Fitting a helical minibinder to a bacterial cytoplasmic protein

A protein surface that mixes oily side chains with charged ones poses a double problem: a binder must cover the nonpolar groups without stranding a charge away from water or a partner. The target here, a bacterial cytoplasmic protein or possibly one domain of it, presented such a surface across its strands and loops. All structures and binding effects were computed rather than measured.

Target sequence: MKARVAQGQEPGEKKLSERQFQPLARKVALSLPDVSHGRPFVEKLDVYKVADKVFMIVTDDPNEQIITLKADPQQAQALRERFDTVTAGRYLDKGHWISVGAGRGITRQVVTELVKTSYQSVVETMSAHDRPKEGGSKEGGT

Starting minibinder, 65 residues: SEEERREAERIARLMDRLLALMERHPKNARVRRLGGRLSERAFNGEVTAEQFARALARVERIARQ

Structure prediction before any mutation:
């Protein structure tokens, strides 16, 4: 089989955007209070949790670079209609999860908002006692 | 530990079976809902391999109905 690199992207275009998509999502997640992550099942799935509840899964597969996030059913439908690279959650098919790939309109601001919204949705399912308090990175300031 | 790694490997194989089952039954709402619930519990660390296996067997029986 000859090398099929002819489908490579032009420099400074979508290819570079794709390379920044998942690192941005990881950085945003790790900036939030009480976040941990690990690969409990398979190497390609990096699972992000707040207080032991999953809110993001990063798929480390060169052929399928997505993140999977929680969204309420109405928002999930709207996002799938608006963005070509948003589909129903790949691993968590409950109507409350979406999978997001790099693509048209998936900007830094959109990724940041989606990650934070997923995190908050999961936190809101917790009792007040169990919720992150100061964000782990916060000191006694107001 | 080696026991924890073997447990994780068993759960990973059960997860593969669950995901394949859900893909084979894309129009079965019960399979998708119950399977999605089971996978979420597994990602949350809320099930042992034995619990996963029993729950998966139930979903598999429902898929055959």
């Amino acid at each position: 089989m000859k090398a099929r690199v002819a489908q490579g992207q032009e420099p400074g275009e979508k290819k570079l955007s794709e390379r920044q998509f998942q690192p941005l999502a990881r950085k945003v997640a790790l900036s939030l209070p009480d976040v941990s992550h690990g690969r409990p099942f398979v190497e390609k799935l990096d699972v992000y949790k707040v207080a032991d509840k999953v809110f993001m899964i990063v798929t480390d597969d060169p052929n399928e670079q997505i993140i999977t996030l929680k969204a309420d059913p109405q928002q999930a439908q709207a996002l799938r209609e608006r963005f070509d690279t948003v589909t129903a959650g790949r691993y968590l098919d409950k109507g409350h999860w979406i999978s997001v790939g790099a693509g048209r309109g998936i900007t830094r601001q959109v990724v940041t908002e989606l990650v934070k919204t997923s995190y908050q949705s999961v936190v809101e399912t917790m009792s007040a006692h169990d919720r992150p308090k100061e964000g782990g990175s916060k000191e006694g300031g107001t | 530990s080696e026991e924890e790694r073997r447990e994780a490997e068993r759960i990973a194989r059960l997860m593969d079976r669950l995901l394949a089952l859900m893909e084979r039954h894309p129009k079965n709402a019960r399979v998708r809902r119950l399977g999605g619930r089971l996978s979420e519990r597994a990602f949350n660390g809320e099930v042992t391999a034995e619990q996963f296996a029993r729950a998966l067997a139930r979903v598999e029986r429902i898929a055959r109905q």

In the starting model, the binder's first helix laid Ile11, Ala12 and Met15 against target Phe41, and Leu19 against target Tyr91. From the second helix, Phe43 lay among nonpolar target side chains, while Ser39 and Asn44 hydrogen bonded to the target backbone. Glu46, in a binder loop, paired with target Lys53. Each candidate was made from and compared with the working design, the best one up to that point.

The first candidate combined A8F, A12M and N44L, and predicted affinity decreased sharply. Binder Ala8 and Ala12 had faced target Pro40 and Phe41, and binder Asn44 had hydrogen bonded to the backbone of target Val54. Crowding or the loss of that polar side chain could have been responsible, but the candidate could not be placed reliably on the target. The starting design was retained.

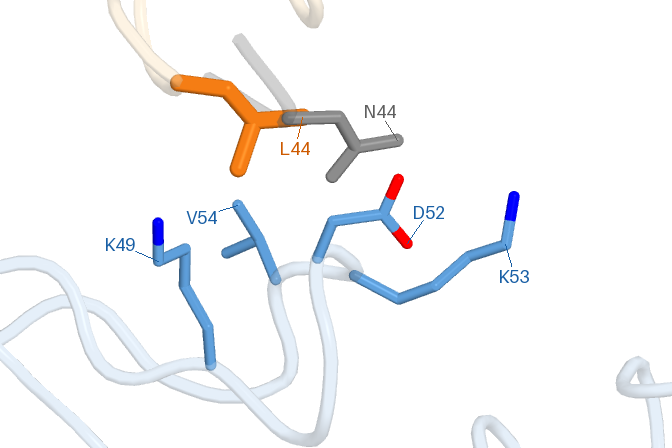
N44L near target Lys49, Asp52, Lys53 and Val54, with the old side chain gray, the new one orange and target residues blue. The close-ups each come from a single predicted structure, whose polar contacts are dashed; the description keeps to bonds found in a majority of the models.

With L19F, E23D and R33S, computed binding went up. Binder Phe19 met target Tyr91 as leucine had, perhaps offering the ring a broader face, although binder Phe43 lost touch with that tyrosine. Neither acid at binder position 23 made a lasting contact, and Ser33 only grazed target Asp93. No mutation could be credited alone, and all three entered the working design.

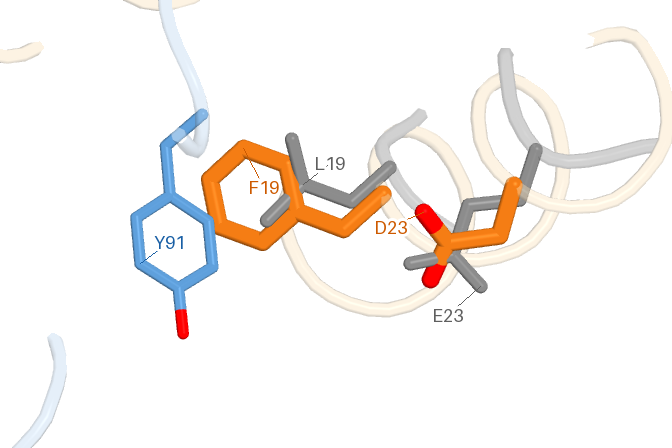
L19F and E23D beside target Tyr91.

The pair F43E and E46K brought a large predicted loss. Binder Phe43 had touched target Phe41, Val47, Val54, Ile57 and Leu92; glutamate reached only Phe41 and Val47, though the backbone hydrogen bond to target Lys49 survived. Binder Lys46 replaced a salt bridge to target Lys53 with a like charge. Both that repulsion and an acid in a nonpolar hollow probably hurt, and the pair was dropped.

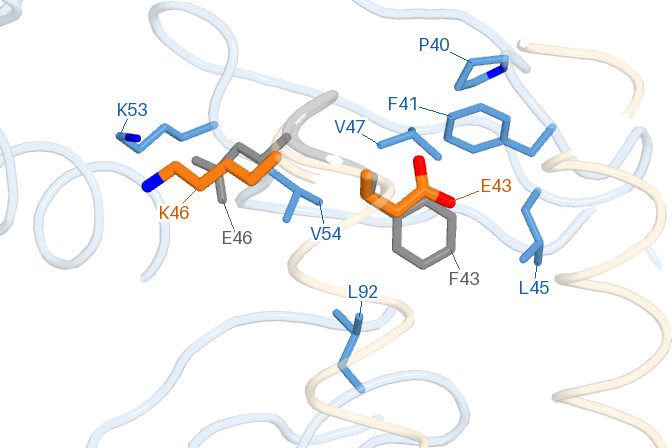
F43E and E46K among target residues including Phe41, Val47 and Lys53.

A candidate carrying F19V and F43S was predicted to bind more weakly. Binder Val19 still reached target Tyr91, but Ser43 retained only its contact with target Val54 and its backbone bond to target Lys49. New contacts along the first helix apparently did not make up for removing the rings, so both phenylalanines stayed.

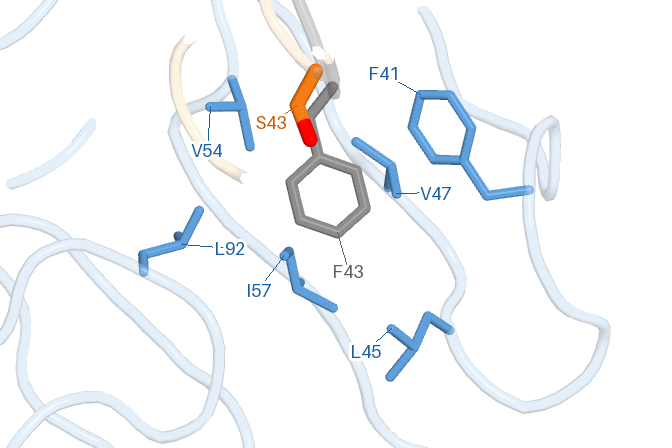
F43S with target Phe41, Leu45, Val47, Val54, Ile57 and Leu92.

D16M and V59I together increased predicted affinity. Binder Asp16 had lacked a stable partner, whereas methionine reached the nonpolar target Val42. Farther along the first helix, Met22 and Asp23 settled against target Tyr91, with Asp23 hydrogen bonding to it. Position 59 in the third helix had no regular target contact before or after, though an indirect effect remained possible. This candidate became the working design.

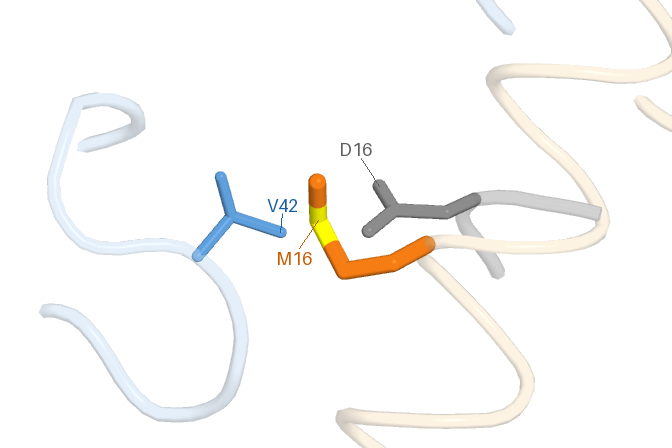
D16M beside target Val42.

When D23K and F43I were introduced, computed binding went down. In the working design, Asp23 also formed a salt bridge with target Arg90; lysine put a positive charge beside that arginine and lost the hold on Tyr91. Binder Ile43 kept target Phe41 and Val54 but missed Val47, Ile57 and Leu92, suggesting that a branched side chain could not span the hollow. Neither mutation was kept.

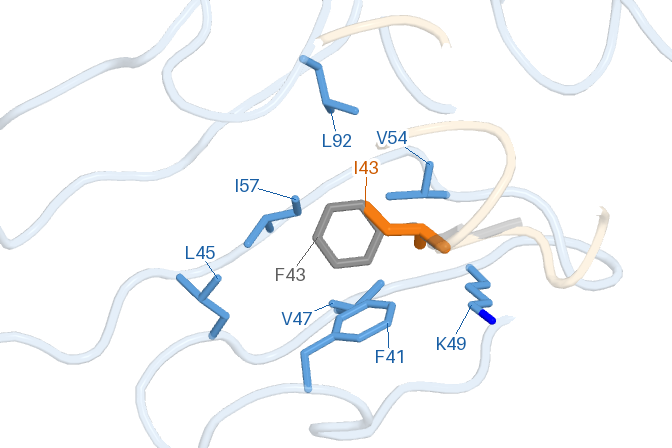
F43I among target residues including Phe41, Val47, Val54 and Ile57.

The candidate with F19Y and G36N was expected to be a much weaker binder. Both new side chains found hydrogen bonds, Tyr19 to the backbone of target Tyr91 and Asn36 to target Asp93. However, Phe19 had by now also been touching target Val42 and Leu45, and tyrosine did not. Binder Met16, Met22 and Asp23 lost their respective links to target Val42, Tyr91 and Arg90. The new bonds seemed to come at the expense of the wider fit, and the candidate was set aside.

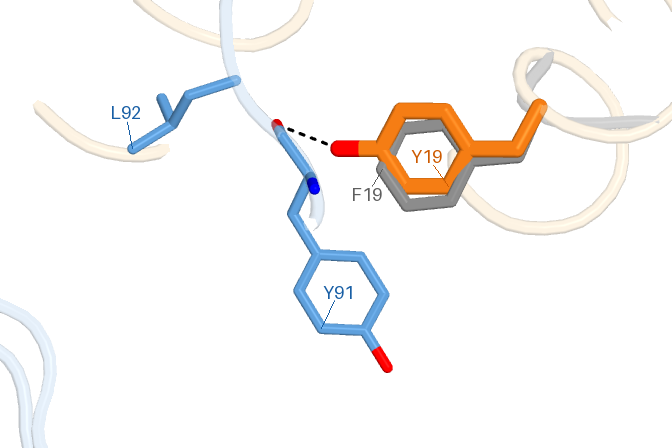
F19Y near target Tyr91 and Leu92, with the old binder superimposed on the new pose.

Combining G36F, S39V and F43Y decreased predicted affinity greatly. Binder Phe36 lay against the target loop from Tyr91 to Asp93, which glycine had only skimmed, while Val39 lacked serine's hydrogen bond to that loop's backbone. Binder Tyr43 gained target Pro40 but left Val54, Ile57 and Leu92, and binder Met22 and Asp23 parted from target Tyr91. The added bulk may have shifted the helices. The working design stood.

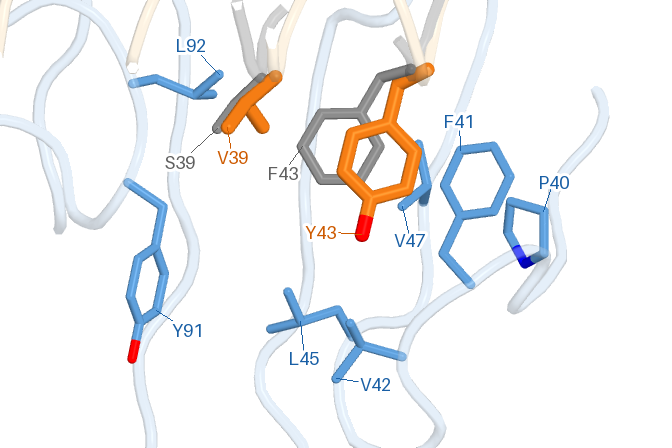
F43Y and S39V with target residues including Pro40, Phe41, Tyr91 and Leu92.

D23T with S33V gave a large predicted loss. Binder Thr23 held neither target Arg90 nor Tyr91, whereas Val33 brushed target Asp93 much as serine had. Binder Phe19 also lost target Leu45, and Met22 lost target Tyr91. The missing carboxylate was the likelier cause, and both mutations were discarded.

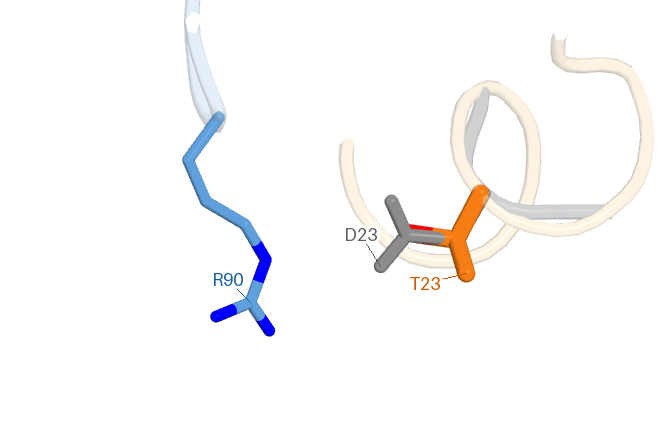
D23T near target Arg90, with the old binder superimposed on the new pose.

For D23E and G36I, computed binding went down steeply. No trustworthy arrangement of the complex emerged, so contacts could not explain the result. Binder Gly36 had lain close to target Tyr91, Leu92 and Asp93, where isoleucine might not fit, and the longer acid might have been poorly placed. Neither was carried forward.

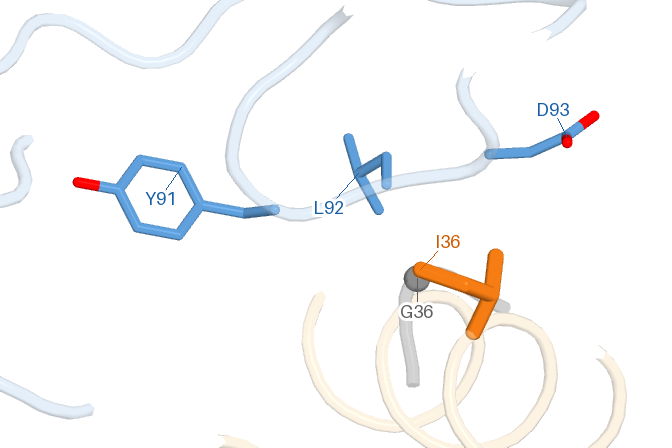
G36I beside target Tyr91, Leu92 and Asp93.

The candidate bearing M15V and M16V was predicted to bind more tightly. Binder Val15 preserved the contact with target Phe41, which binder Ala42 now joined, while Val16 made only glancing contact with target Val42. Shorter side chains may have let the helices sit closer around Phe41, but the contacts did not fully explain the gain. Both valines passed into the working design.

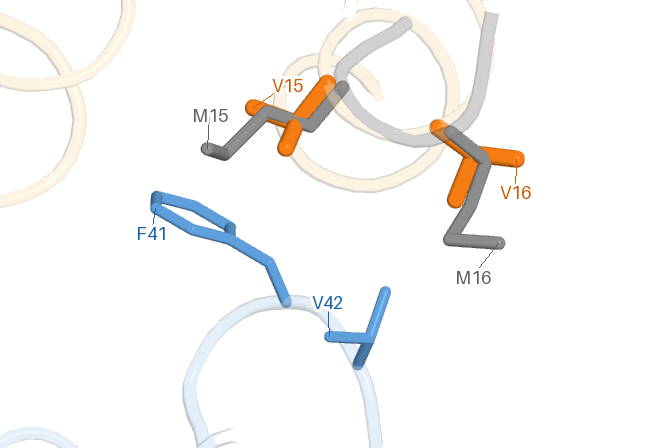
M15V and M16V beside target Phe41 and Val42.

After M22I and N44H, predicted affinity decreased sharply. Binder Ile22 still met target Tyr91, and His44 kept asparagine's contact with target Lys53 and its bond to the Val54 backbone, while also resting against Val54. A salt bridge between binder Glu40 and target Lys70 disappeared, but little else accounted for so large a change. The mutations were rejected.

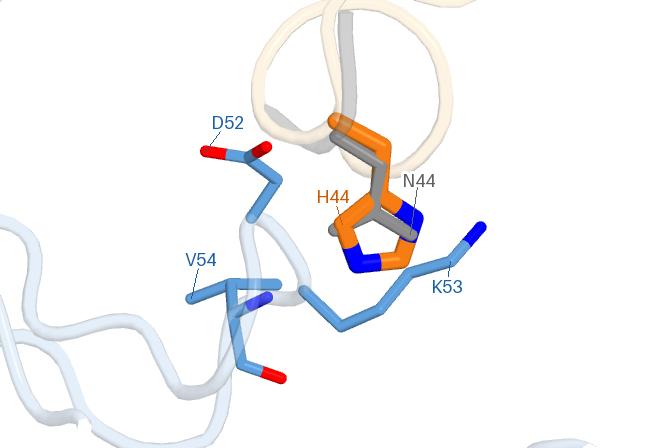
N44H near target Asp52, Lys53 and Val54.

F19V paired with F43L was expected to give a far weaker binder. Binder Val19 lost target Leu45, and Leu43 fell short of target Ile57 and Leu92. F19V with F43S had cost less in an earlier working design, so the penalty did not simply follow the amount of nonpolar surface removed. The working design was unchanged.

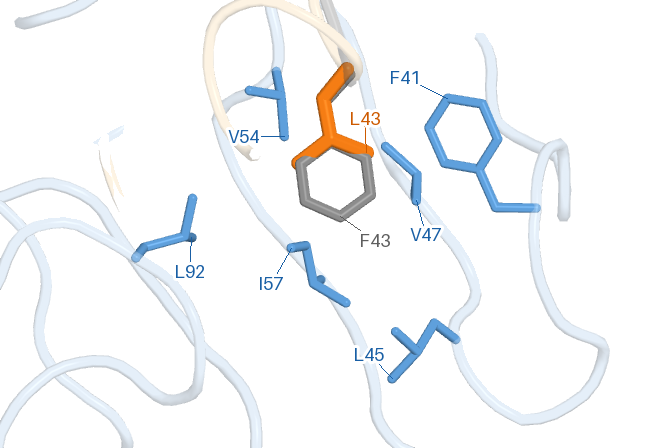
F43L with target Phe41, Leu45, Val47, Val54, Ile57 and Leu92.

With M22L, R32K and F43M, computed binding went down. Binder Leu22 maintained the contact with target Tyr91, and Lys32 gave up only faint contacts with target Ala88 and Lys94. Binder Met43 reached target Phe41, Val54 and Ile57 but not Val47 or Leu92, and Ala42 separated from target Phe41. A flexible chain seemed an incomplete substitute for the ring, and the candidate was not adopted.

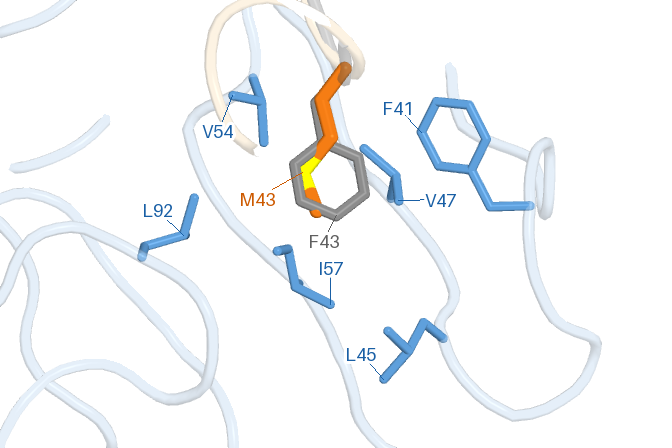
F43M with target Phe41, Leu45, Val47, Val54, Ile57 and Leu92.

The mutations V16D and D23E produced a large predicted loss. Binder Glu23 preserved the salt bridge to target Arg90 but neither touched nor hydrogen bonded to Tyr91, suggesting that length mattered as well as charge. Binder Asp16 also put a charge near target Val42, and Glu40 lost its bridge to target Lys70, so the cause could not be isolated. Both mutations were dropped.

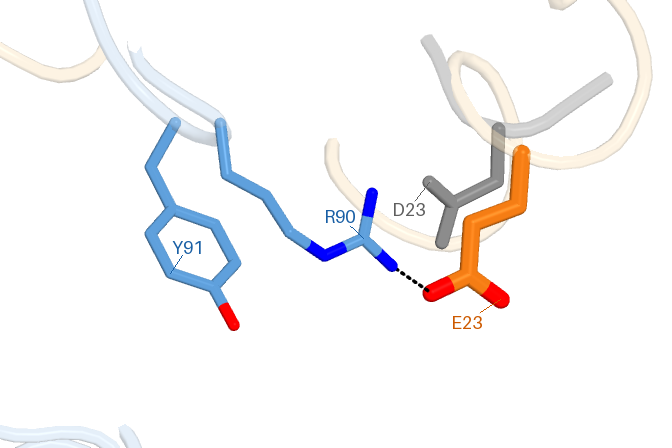
D23E beside target Arg90 and Tyr91.

A candidate with E4A, F19L and F43A was predicted to bind much more weakly. Binder position 4 had no persistent target contact in either form. Leu19 lost target Leu45, and Ala43 touched only Val54 in the target's hollow. Binder Asp23 and Glu40 also let go of target Tyr91 and Lys70, respectively, as though removing the rings had loosened the surrounding interface. The working design was retained.

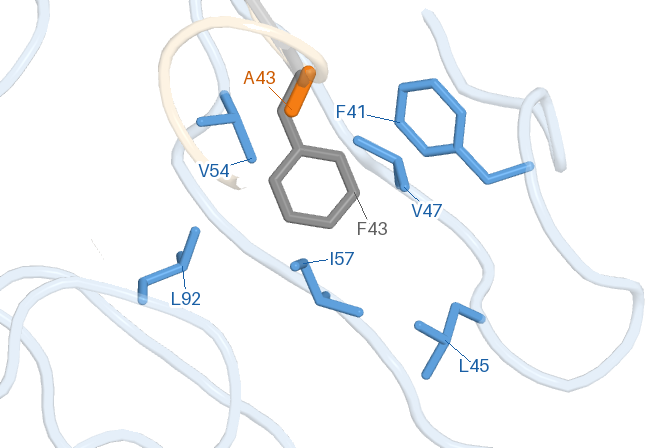
F43A with target Phe41, Leu45, Val47, Val54, Ile57 and Leu92.

The best design overall was therefore the one produced by M15V and M16V. It differed from the start by M15V, D16V, L19F, E23D, R33S and V59I, and it was predicted to bind far more tightly, through a confidently modelled interface.

Final sequence: SEEERREAERIARLVVRLFALMDRHPKNARVRSLGGRLSERAFNGEVTAEQFARALARIERIARQ

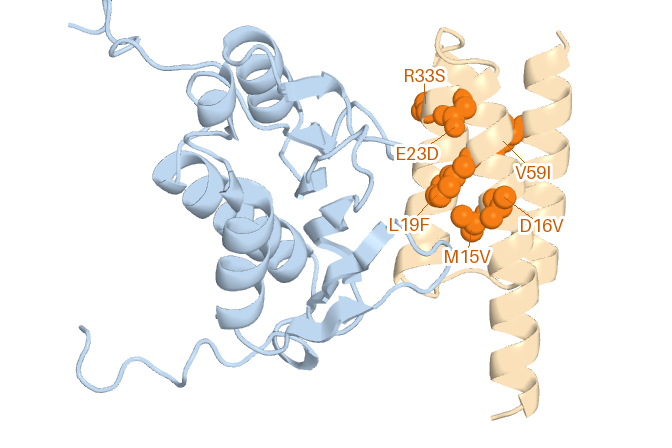
The final complex, with the target pale blue, the binder pale orange and side chains that differ from the start as orange spheres.

The predictions favored a binder with phenylalanine at position 43, spanning the hollow of target Phe41, Val47, Val54, Ile57 and Leu92, and another at position 19, against target Leu45 and Tyr91. Nonpolar Ile11, Ala12, Val15 and Ala42 surrounded target Phe41, with Val16 nearby, and Met22 helped cover target Tyr91. Among polar groups, they favored aspartate at position 23, engaging both target Arg90 and Tyr91. The preferred model also had Ser39 and Asn44 bonded to the target backbone, and Arg37, Glu40 and Glu46 paired with target Asp93, Lys70 and Lys53, respectively.

Because mutations always came in groups, each preference remained an inference. With that limit, the predictions argued against replacing binder Phe43, Phe19, Asp23 or Asn44, enlarging Gly36 beside the target loop, or placing positive charges next to target Arg90 or Lys53.